# Nanobody edits against an ictacalcin-like protein

The target is an ictacalcin-like protein from Clupeocephala.

Target sequence: MSLMSAMATLIKIFDDYAGKDGDASTLSNSEVKALLKKEFGAKCETASEKAQCDKMFADLDANGDGKVDFTEFVTLVAALTSLIKGSM

Starting nanobody, numbered sequentially from its first residue: EVQLQASGGGLVQAGGSLRLSCAASRSIADERSLGWYRQAPGKQRELVASIIVLGITLYPDSVKGRFAISRDNAENTVYLQMNSLKPEDTAVYYCNTEDPSGRDFWGQGTQVTVSS

In silico complex, binder last:
């Protein structure tokens, strides 16, 4: 496994989820939730869980346009990676 | 400061199941992570299961598919369901919380012994 191959995988995952609701260059709230559920096993089903997922999306949506671009997505991945590494 | 009380360990035959509980002295709802670790004699402590943000769960390959971590925020309790137990799962199991500032708190261990 190379770092370049890991980065290419990250890009491919973003692209696979982006644009299903229209704009191929960004993730909508529903696309972020789908990505978190499938790729990380995140729980977004109950009202309380949805509120937490919505807060995560709002925190990532730095410009308030209701979408998450690739840079914001990488920021999310970096934060999750740090938490995962701290558990190891 | 939080106090953690782990329980539910014991002797079980290979292929059996156990459920560990970890009761916390205060709310666990805002913890950065909740986890179970184990240490066998002469070995380093290793992660067994963790819940991090958004309810994301982590397992090493050695237990994936056999162990399940869960939480009950109303009871301030973390659980570890251990199925299909093997002799190599024999260890002292410790629960851990990491608060929002990154401080770790550890419970006393509970012994799990799996006979062949």
């Amino acid at each position: 496994m190379s770092l370049m191959s890991a980065m290419a995988t990250l890009i491919k995952i973003f692209d696979d989820y982006a644009g299903k609701d229209g704009d191929a260059s960004t993730l909508s709230n529903s696309e972020v939730k789908a990505l978190l559920k499938k790729e990380f096993g995140a729980k977004c089903e109950t009202a309380s869980e949805k509120a937490q997922c919505d807060k995560m999306f709002a925190d990532l949506d730095a410009n308030g346009d209701g979408k998450v671009d690739f840079t914001e997505f990488v920021t999310l991945v970096a934060a999750l990676t740090s938490l995962i590494k701290g558990s190891m | 400061e939080v106090q953690l009380q782990a329980s539910g360990g014991g002797l079980v035959q290979a292929g059996g199941s156990l459920r560990l509980s970890c009761a916390a002295s205060r709310s666990i709802a805002d913890e950065r992570s909740l986890g179970w670790y184990r240490q066998a004699p002469g070995k380093q402590r290793e992660l067994v299961a963790s819940i991090i943000v958004l309810g994301i769960t982590l397992y090493p390959d050695s237990v994936k598919g056999r162990f399940a971590i869960s939480r009950d925020n109303a009871e301030n309790t973390v659980y570890l369901q251990m199925n299909s137990l093997k002799p190599e799962d024999t260890a002292v199991y410790y629960c851990n919380t990491e608060d929002p500032s990154g401080r770790d708190f550890w419970g006393q261990g509970t012994q799990v012994t799996v006979s062949s």

Every structure and every verdict below was computed; nothing was measured at the bench.

1. The first mutant carries D30E in CDR1 with V53I and G55H in CDR2. The starting model is too uncertain to say what Asp30, Val53 or Gly55 touched. Here's my read on the three edits together: probably a gain in affinity. In the new model, Ile53 sits against the target's Met56, Leu80 and Leu83, while His55 contacts Lys43, Glu49 and Gln52 and hydrogen-bonds to Gln52. Glu30 makes no lasting contact. A likely reason is that position 55 now has a polar side chain to offer, where glycine had none, but the edits came together and can't be ranked. All three carry forward into the parent sequence.

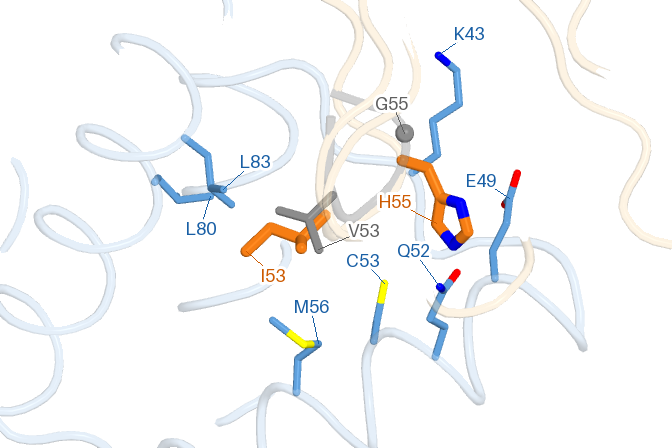
Close-up of V53I and G55H, with old side chains in gray, new ones in orange, and the target's Lys43, Glu49, Gln52, Cys53, Met56, Leu80 and Leu83 in blue. Here and below, any dashes link polar atoms that lie close in one sampled model; the text goes by what most predictions agree on, which may be fewer bonds.

2. Next come S50N and H55S in CDR2 and E98F in CDR3. In the parent sequence, Ser50 hydrogen-bonds to the target's Ser87, His55 contacts Lys43, Glu49 and Gln52 with a hydrogen bond to Gln52, and Glu98 only grazes Leu83. With these edits in place, the binder appears to underperform the parent sequence, according to the prediction. The mutant's pose is too uncertain to read new contacts from. Serine is smaller than histidine, so it may reach less of the polar patch around Gln52, though the trial can't separate that from the other two edits. The parent sequence stays as it was.

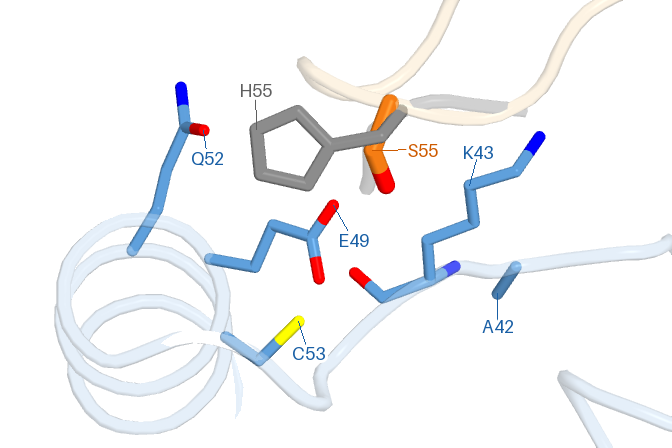
Close-up of H55S, laid onto the earlier design's pose, with the target's Ala42, Lys43, Glu49, Gln52 and Cys53.

3. This mutant changes three CDR2 residues: S50L, L54W and I56F. Ser50 holds its hydrogen bond to the target's Ser87. Leu54 nestles among Leu36, Cys53 and Met56, and its backbone hydrogen-bonds with the backbone of Lys43. Ile56 lies against Phe40 and Ala42. The trio is expected to lower affinity for the target, and by a wide margin. No reliable placement emerges for the new side chains. All three are bulkier than the ones they replace, so crowding is a fair guess, with no way to say which matters most. The parent sequence is unchanged.

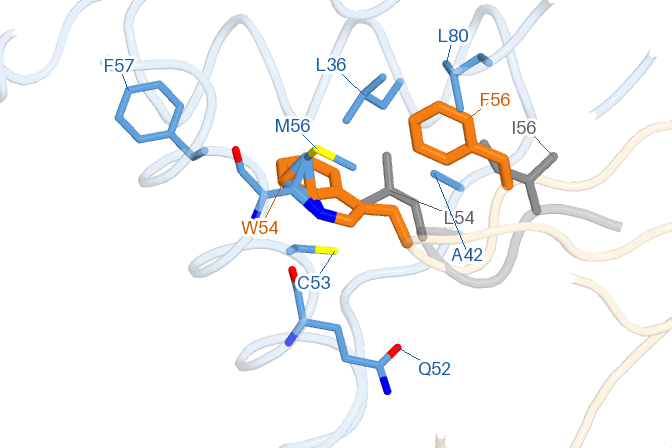
Close-up of L54W and I56F, with the target's Leu36, Ala42, Gln52, Cys53, Met56, Phe57 and Leu80.

4. Here S50T and L54V in CDR2 join E98S in CDR3. The old residues do what they did before: Ser50 bonds to the target's Ser87, Leu54 fills the space by Leu36, Cys53 and Met56 while its backbone pairs with that of Lys43, and Glu98 brushes Leu83. Carrying these edits, the binder is predicted to attach to the target far less firmly. The model gives no trustworthy pose, so what replaces those contacts is unknown. Valine is shorter than leucine and may fill the greasy site less well, but threonine and serine arrived alongside it. None of the three is kept.

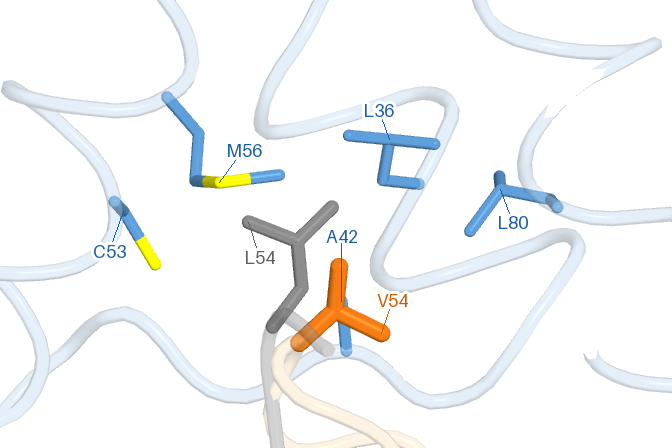
Close-up of L54V, laid onto the earlier design's pose, with the target's Leu36, Ala42, Cys53, Met56 and Leu80.

5. A single edit this time: E98R in CDR3. Glu98 makes only a glancing contact with the target's Leu83. Here's my read on E98R: probably a large gain in affinity. The Arg98 side chain now hydrogen-bonds to the backbone of the target's Gly86. Swapping a short acidic side chain for a long, positively charged one plausibly supplies the reach and the polar group for that bond. Because nothing else changed, the predicted gain belongs to this edit. Arg98 joins the parent sequence.

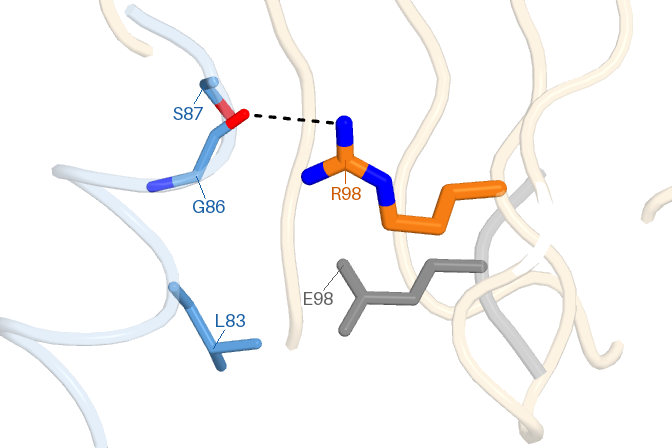
Close-up of E98R, with the target's Leu83, Gly86 and Ser87.

6. Three loops are edited at once: R32M in CDR1, I52W in CDR2 and R98H in CDR3. Arg32 and Ile52 both rest against the target's Leu83, and Arg98 holds the backbone of Gly86. With the three edits in place, the binder appears to fall far short of the parent sequence, by prediction. The new side chains can't be placed with confidence. Tryptophan is much larger than isoleucine and may not fit beside Leu83, but the other edits could be equally to blame. The parent sequence stands.

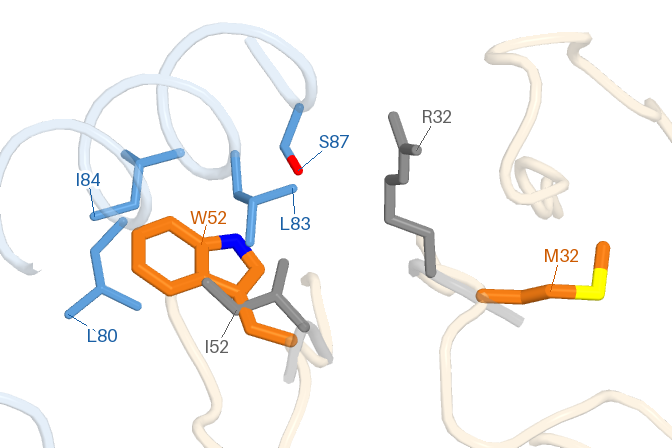
Close-up of R32M and I52W, laid onto the earlier design's pose, with the target's Leu80, Leu83, Ile84 and Ser87.

7. This mutant combines S50D, I52F and L58V, all in CDR2. Ser50 hydrogen-bonds to the target's Ser87, Ile52 contacts Leu83, and Leu58 covers Ile84. The combination is expected to lower affinity for the target substantially. Its pose is unclear, so the fate of each contact is too. One possibility is that aspartate puts a negative charge where a small neutral side chain sat, though the trial doesn't single it out. The edits are dropped.

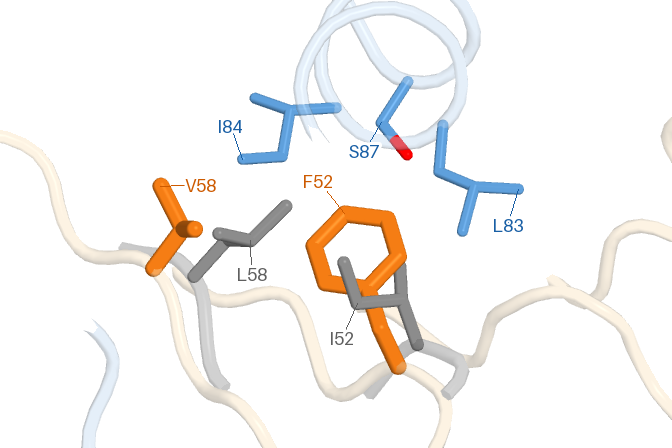
Close-up of I52F and L58V, with the target's Leu83, Ile84 and Ser87.

8. S50Y stands alone, in CDR2. Ser50 is the small residue that hydrogen-bonds to the target's Ser87. Carrying S50Y, the binder is predicted to attach to the target much less firmly. The model can't settle where Tyr50 goes. Tyrosine keeps a hydroxyl group but adds a large aromatic ring, so size is the likelier problem. With no other edit present, the predicted loss can be pinned on this one. Ser50 remains in the parent sequence.

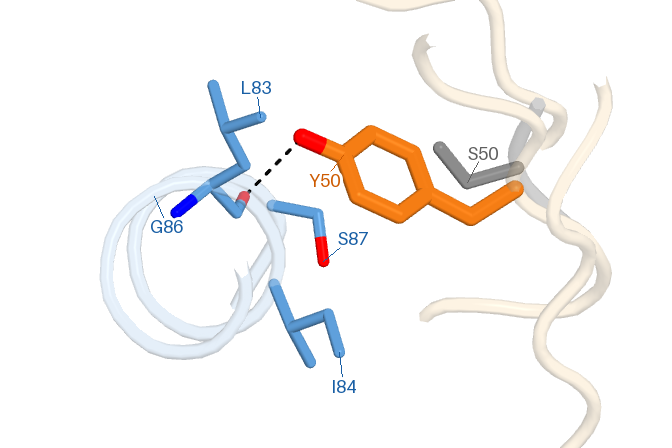
Close-up of S50Y, with the target's Leu83, Ile84, Gly86 and Ser87.

9. The edits are I53V and L54T in CDR2 and R98W in CDR3. Ile53 touches the target's Leu80 and Leu83. Leu54 is surrounded by Leu36, Ala42, Gln52, Cys53 and Met56, with its backbone bonded to that of Lys43. Arg98 bonds to the backbone of Gly86. Here's my read on the set: probably a large loss in affinity. No new contact can be read with confidence. Threonine is smaller and more polar than leucine, a poor match for mostly hydrophobic neighbors, yet the blame may be shared. The parent sequence is kept.

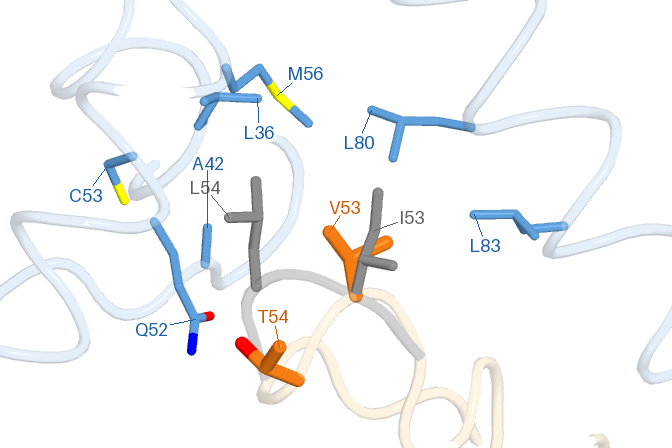
Close-up of I53V and L54T, laid onto the earlier design's pose, with the target's Leu36, Ala42, Gln52, Cys53, Met56, Leu80 and Leu83.

10. I53Y and L58I in CDR2 come with R98Y in CDR3. Ile53 packs against the target's Leu80 and Leu83, Leu58 against Ile84, and Arg98 reaches the backbone of Gly86. With these edits in place, the binder appears, in the computed ranking, to trail the parent sequence by a wide margin. The interface isn't resolved well enough to show what the new residues do. Tyrosine at 98 lacks arginine's positive charge, which may cost the Gly86 bond, but the two CDR2 edits cloud the picture. Nothing carries forward.

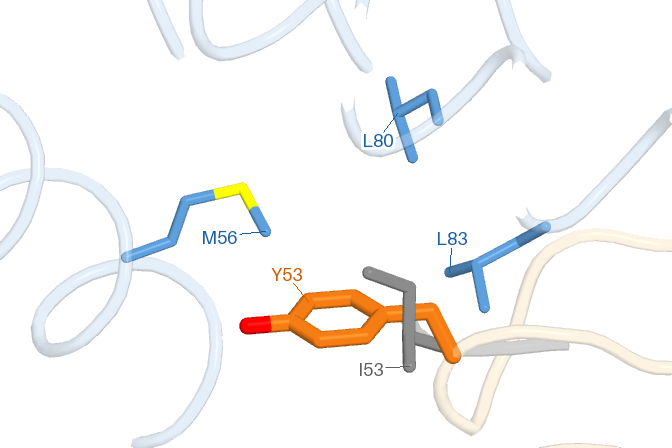
Close-up of I53Y, laid onto the earlier design's pose, with the target's Met56, Leu80 and Leu83.

11. E31A in CDR1, H55G in CDR2 and R98E in CDR3 are tried together. Glu31 makes no lasting contact, His55 lies against the target's Lys43 and Glu49, and Arg98 bonds to the backbone of Gly86. The three edits are expected to lower affinity for the target by a large amount. This pose can be read: Gly55 just grazes Gly41 and Lys43, Glu98 holds nothing steadily, Ala31 is still idle, and Arg32 loses its contact with Leu83. The simplest inference is that two contacting side chains have gone without replacement. The parent sequence remains.

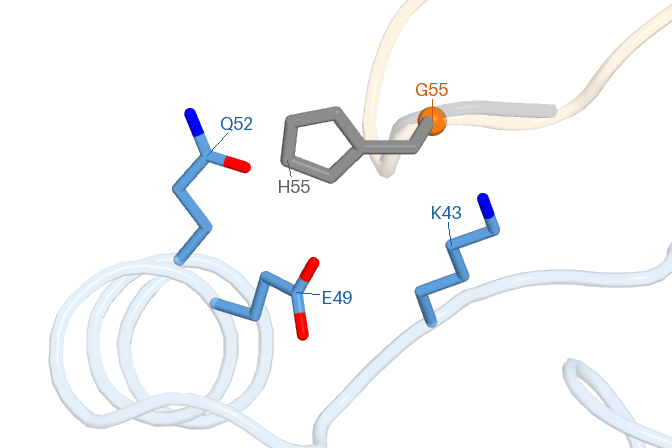
Close-up of H55G, with the target's Lys43, Glu49 and Gln52.

12. R32K in CDR1 joins I53A and H55G in CDR2. Arg32 contacts the target's Leu83, Ile53 contacts Leu80 and Leu83, and His55 contacts Lys43 and Glu49. Carrying these edits, the binder is predicted to attach to the target less firmly. Lys32 still covers Leu83, but Ala53 only skims that residue, and Gly55 has just a faint touch on Lys43. Smaller side chains at 53 and 55 probably leave less surface in contact, though their shares can't be divided. The parent sequence holds.

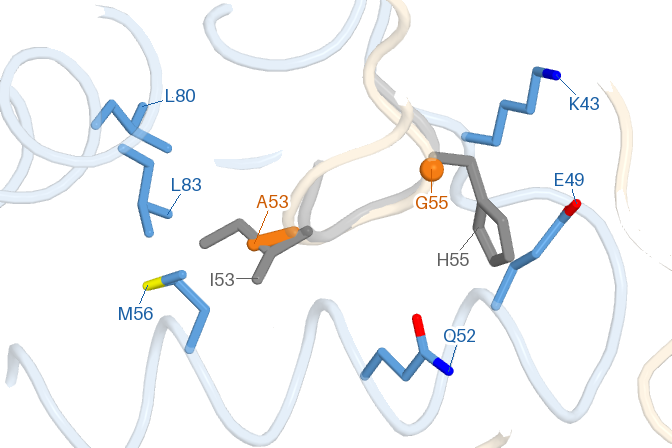
Close-up of I53A and H55G, with the target's Lys43, Glu49, Gln52, Met56, Leu80 and Leu83.

13. L54I and L58F in CDR2 are paired with R98T in CDR3. Leu54 sits among the target's Leu36, Ala42, Gln52, Cys53 and Met56 and makes its backbone bond with Lys43. Leu58 covers Ile84, and Arg98 bonds to the backbone of Gly86. Here's my read on the trio: probably a large loss in affinity. The new contacts are too uncertain to describe. Threonine is far shorter than arginine and uncharged, so the Gly86 bond may be gone, but the contributions stay tangled. The edits are set aside.

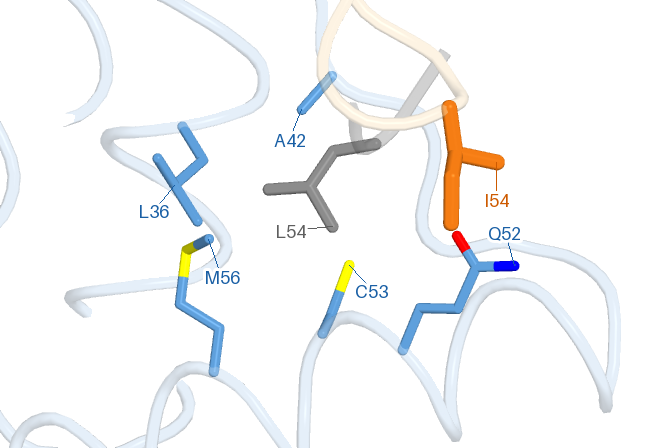
Close-up of L54I, laid onto the earlier design's pose, with the target's Leu36, Ala42, Gln52, Cys53 and Met56.

14. R98N is a lone edit in CDR3. Arg98 hydrogen-bonds through its side chain to the backbone of the target's Gly86. With R98N in place, the binder appears to underperform the parent sequence, on the computed evidence. Asn98 finds no steady partner on the target. Asparagine is polar but much shorter than arginine, so it probably can't reach. Since this is the only change, the predicted loss is its own. Arg98 stays.

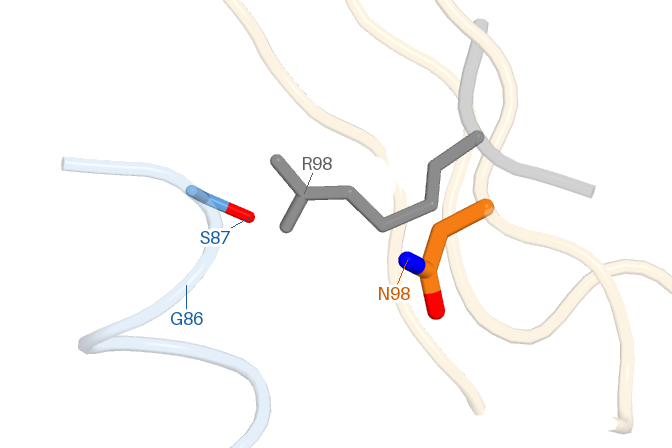
Close-up of R98N, with the target's Gly86 and Ser87.

15. L54H is another single edit, in CDR2. Leu54 occupies the site lined by the target's Leu36, Ala42, Gln52, Cys53 and Met56, with its backbone bonded to that of Lys43. L54H is expected to lower affinity for the target sharply. The model offers no dependable position for His54. Histidine is more polar than leucine and likely suits these mainly hydrophobic neighbors poorly. Here the predicted loss does trace to one residue. The parent sequence keeps Leu54.

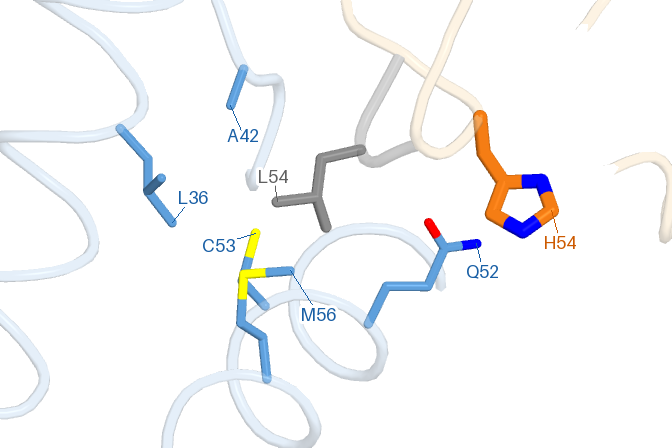
Close-up of L54H, laid onto the earlier design's pose, with the target's Leu36, Ala42, Gln52, Cys53 and Met56.

16. E31D in CDR1, L58Y in CDR2 and S101L in CDR3 make up this mutant. Glu31 and Ser101 have no steady contact with the target, while Leu58 covers Ile84. Carrying the three edits, the binder is predicted to attach to the target more firmly. Tyr58 touches both Ile84 and Met88, and Asp31 and Leu101 remain without lasting contacts. Nearby, Ile52 adds Leu80 and Ile84, and Ile56 adds Leu80, while Arg32 lets go of Leu83 and Ser50 loses its bond to Ser87. Tyrosine's larger aromatic side chain may explain the added reach, but the gain isn't isolated to it. All three edits enter the parent sequence.

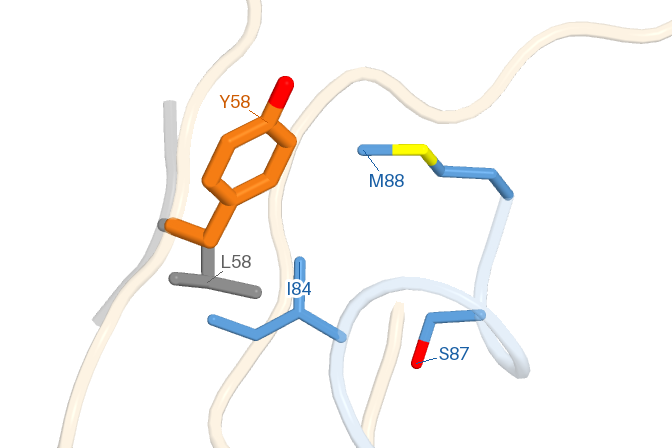
Close-up of L58Y, with the target's Ile84, Ser87 and Met88.

17. L54F and Y58P in CDR2 accompany R98K in CDR3. Leu54 contacts the target's Leu36, Gln52, Cys53 and Met56, plus its backbone bond with Lys43. Tyr58 covers Ile84 and Met88, and Arg98 both touches Gly86 and bonds to its backbone. Here's my read on the combination: probably a large loss in affinity. The resulting pose is too vague to interpret. Proline gives up tyrosine's aromatic ring, which may uncover Ile84 and Met88, but any of the three could matter. The parent sequence is unchanged.

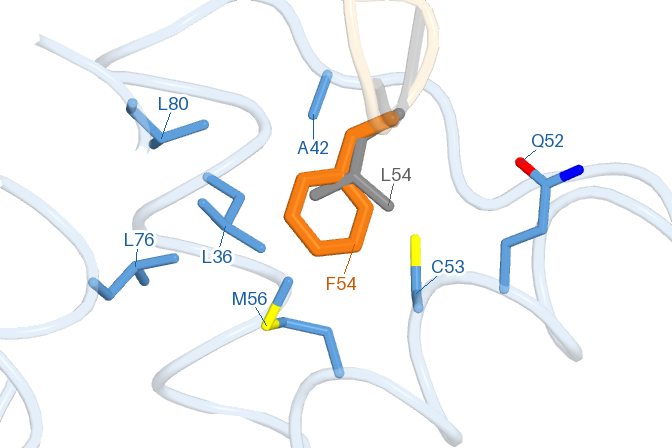
Close-up of L54F, with the target's Leu36, Ala42, Gln52, Cys53, Met56, Leu76 and Leu80.

The overall best is therefore the mutant from paragraph 16, predicted to be far better than the starting nanobody, with moderate confidence in its interface.

Final nanobody sequence: EVQLQASGGGLVQAGGSLRLSCAASRSIAEDRSLGWYRQAPGKQRELVASIIILHITYYPDSVKGRFAISRDNAENTVYLQMNSLKPEDTAVYYCNTRDPLGRDFWGQGTQVTVSS

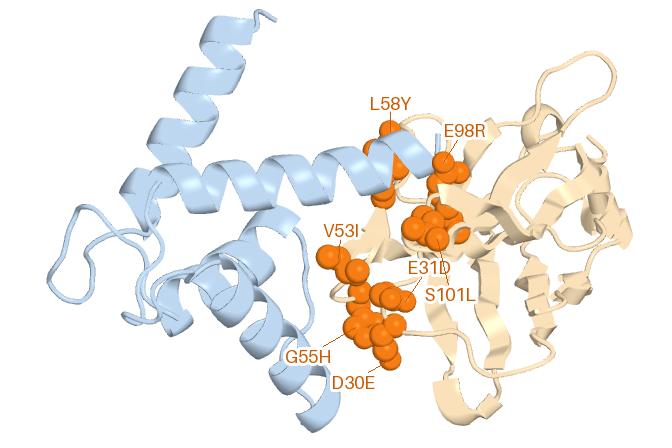
The whole final complex, with the target in pale blue, the binder in pale orange, and the side chains that differ from the start as orange spheres.

What does this target want from a binder? The predictions favor a hydrophobic CDR2 with a polar contact at its edge and an arginine in CDR3. Leucine at 54 is the clearest requirement: histidine alone costs a lot, and every mutant with tryptophan, valine, threonine, isoleucine or phenylalanine there also ranks far lower, though always with other edits. Isoleucines at 52, 53 and 56 cover Leu80 and its neighbors, and no replacement tried there appears in a better design.

At 58, tyrosine reaches Ile84 and Met88 and looks favorable, though it arrived in company. Histidine at 55 suits Lys43 and Glu49, and mutants with glycine or serine there rank lower, again never in isolation. Position 50 seems to need something small: tyrosine alone is heavily penalized. Serine's bond to Ser87 looks dispensable, since the final design lacks it.

Arginine at 98, bonded to the backbone of Gly86, has the firmest support, gaining over glutamate and beating asparagine in single edits. Lysine was tried only alongside other edits, so its case is open. From the framework, Tyr37 and Leu47 add contacts at Ser87, and Leu47 also meets Met88. The predictions advise against bulk at 50, polar side chains at 54, and short or acidic ones at 98.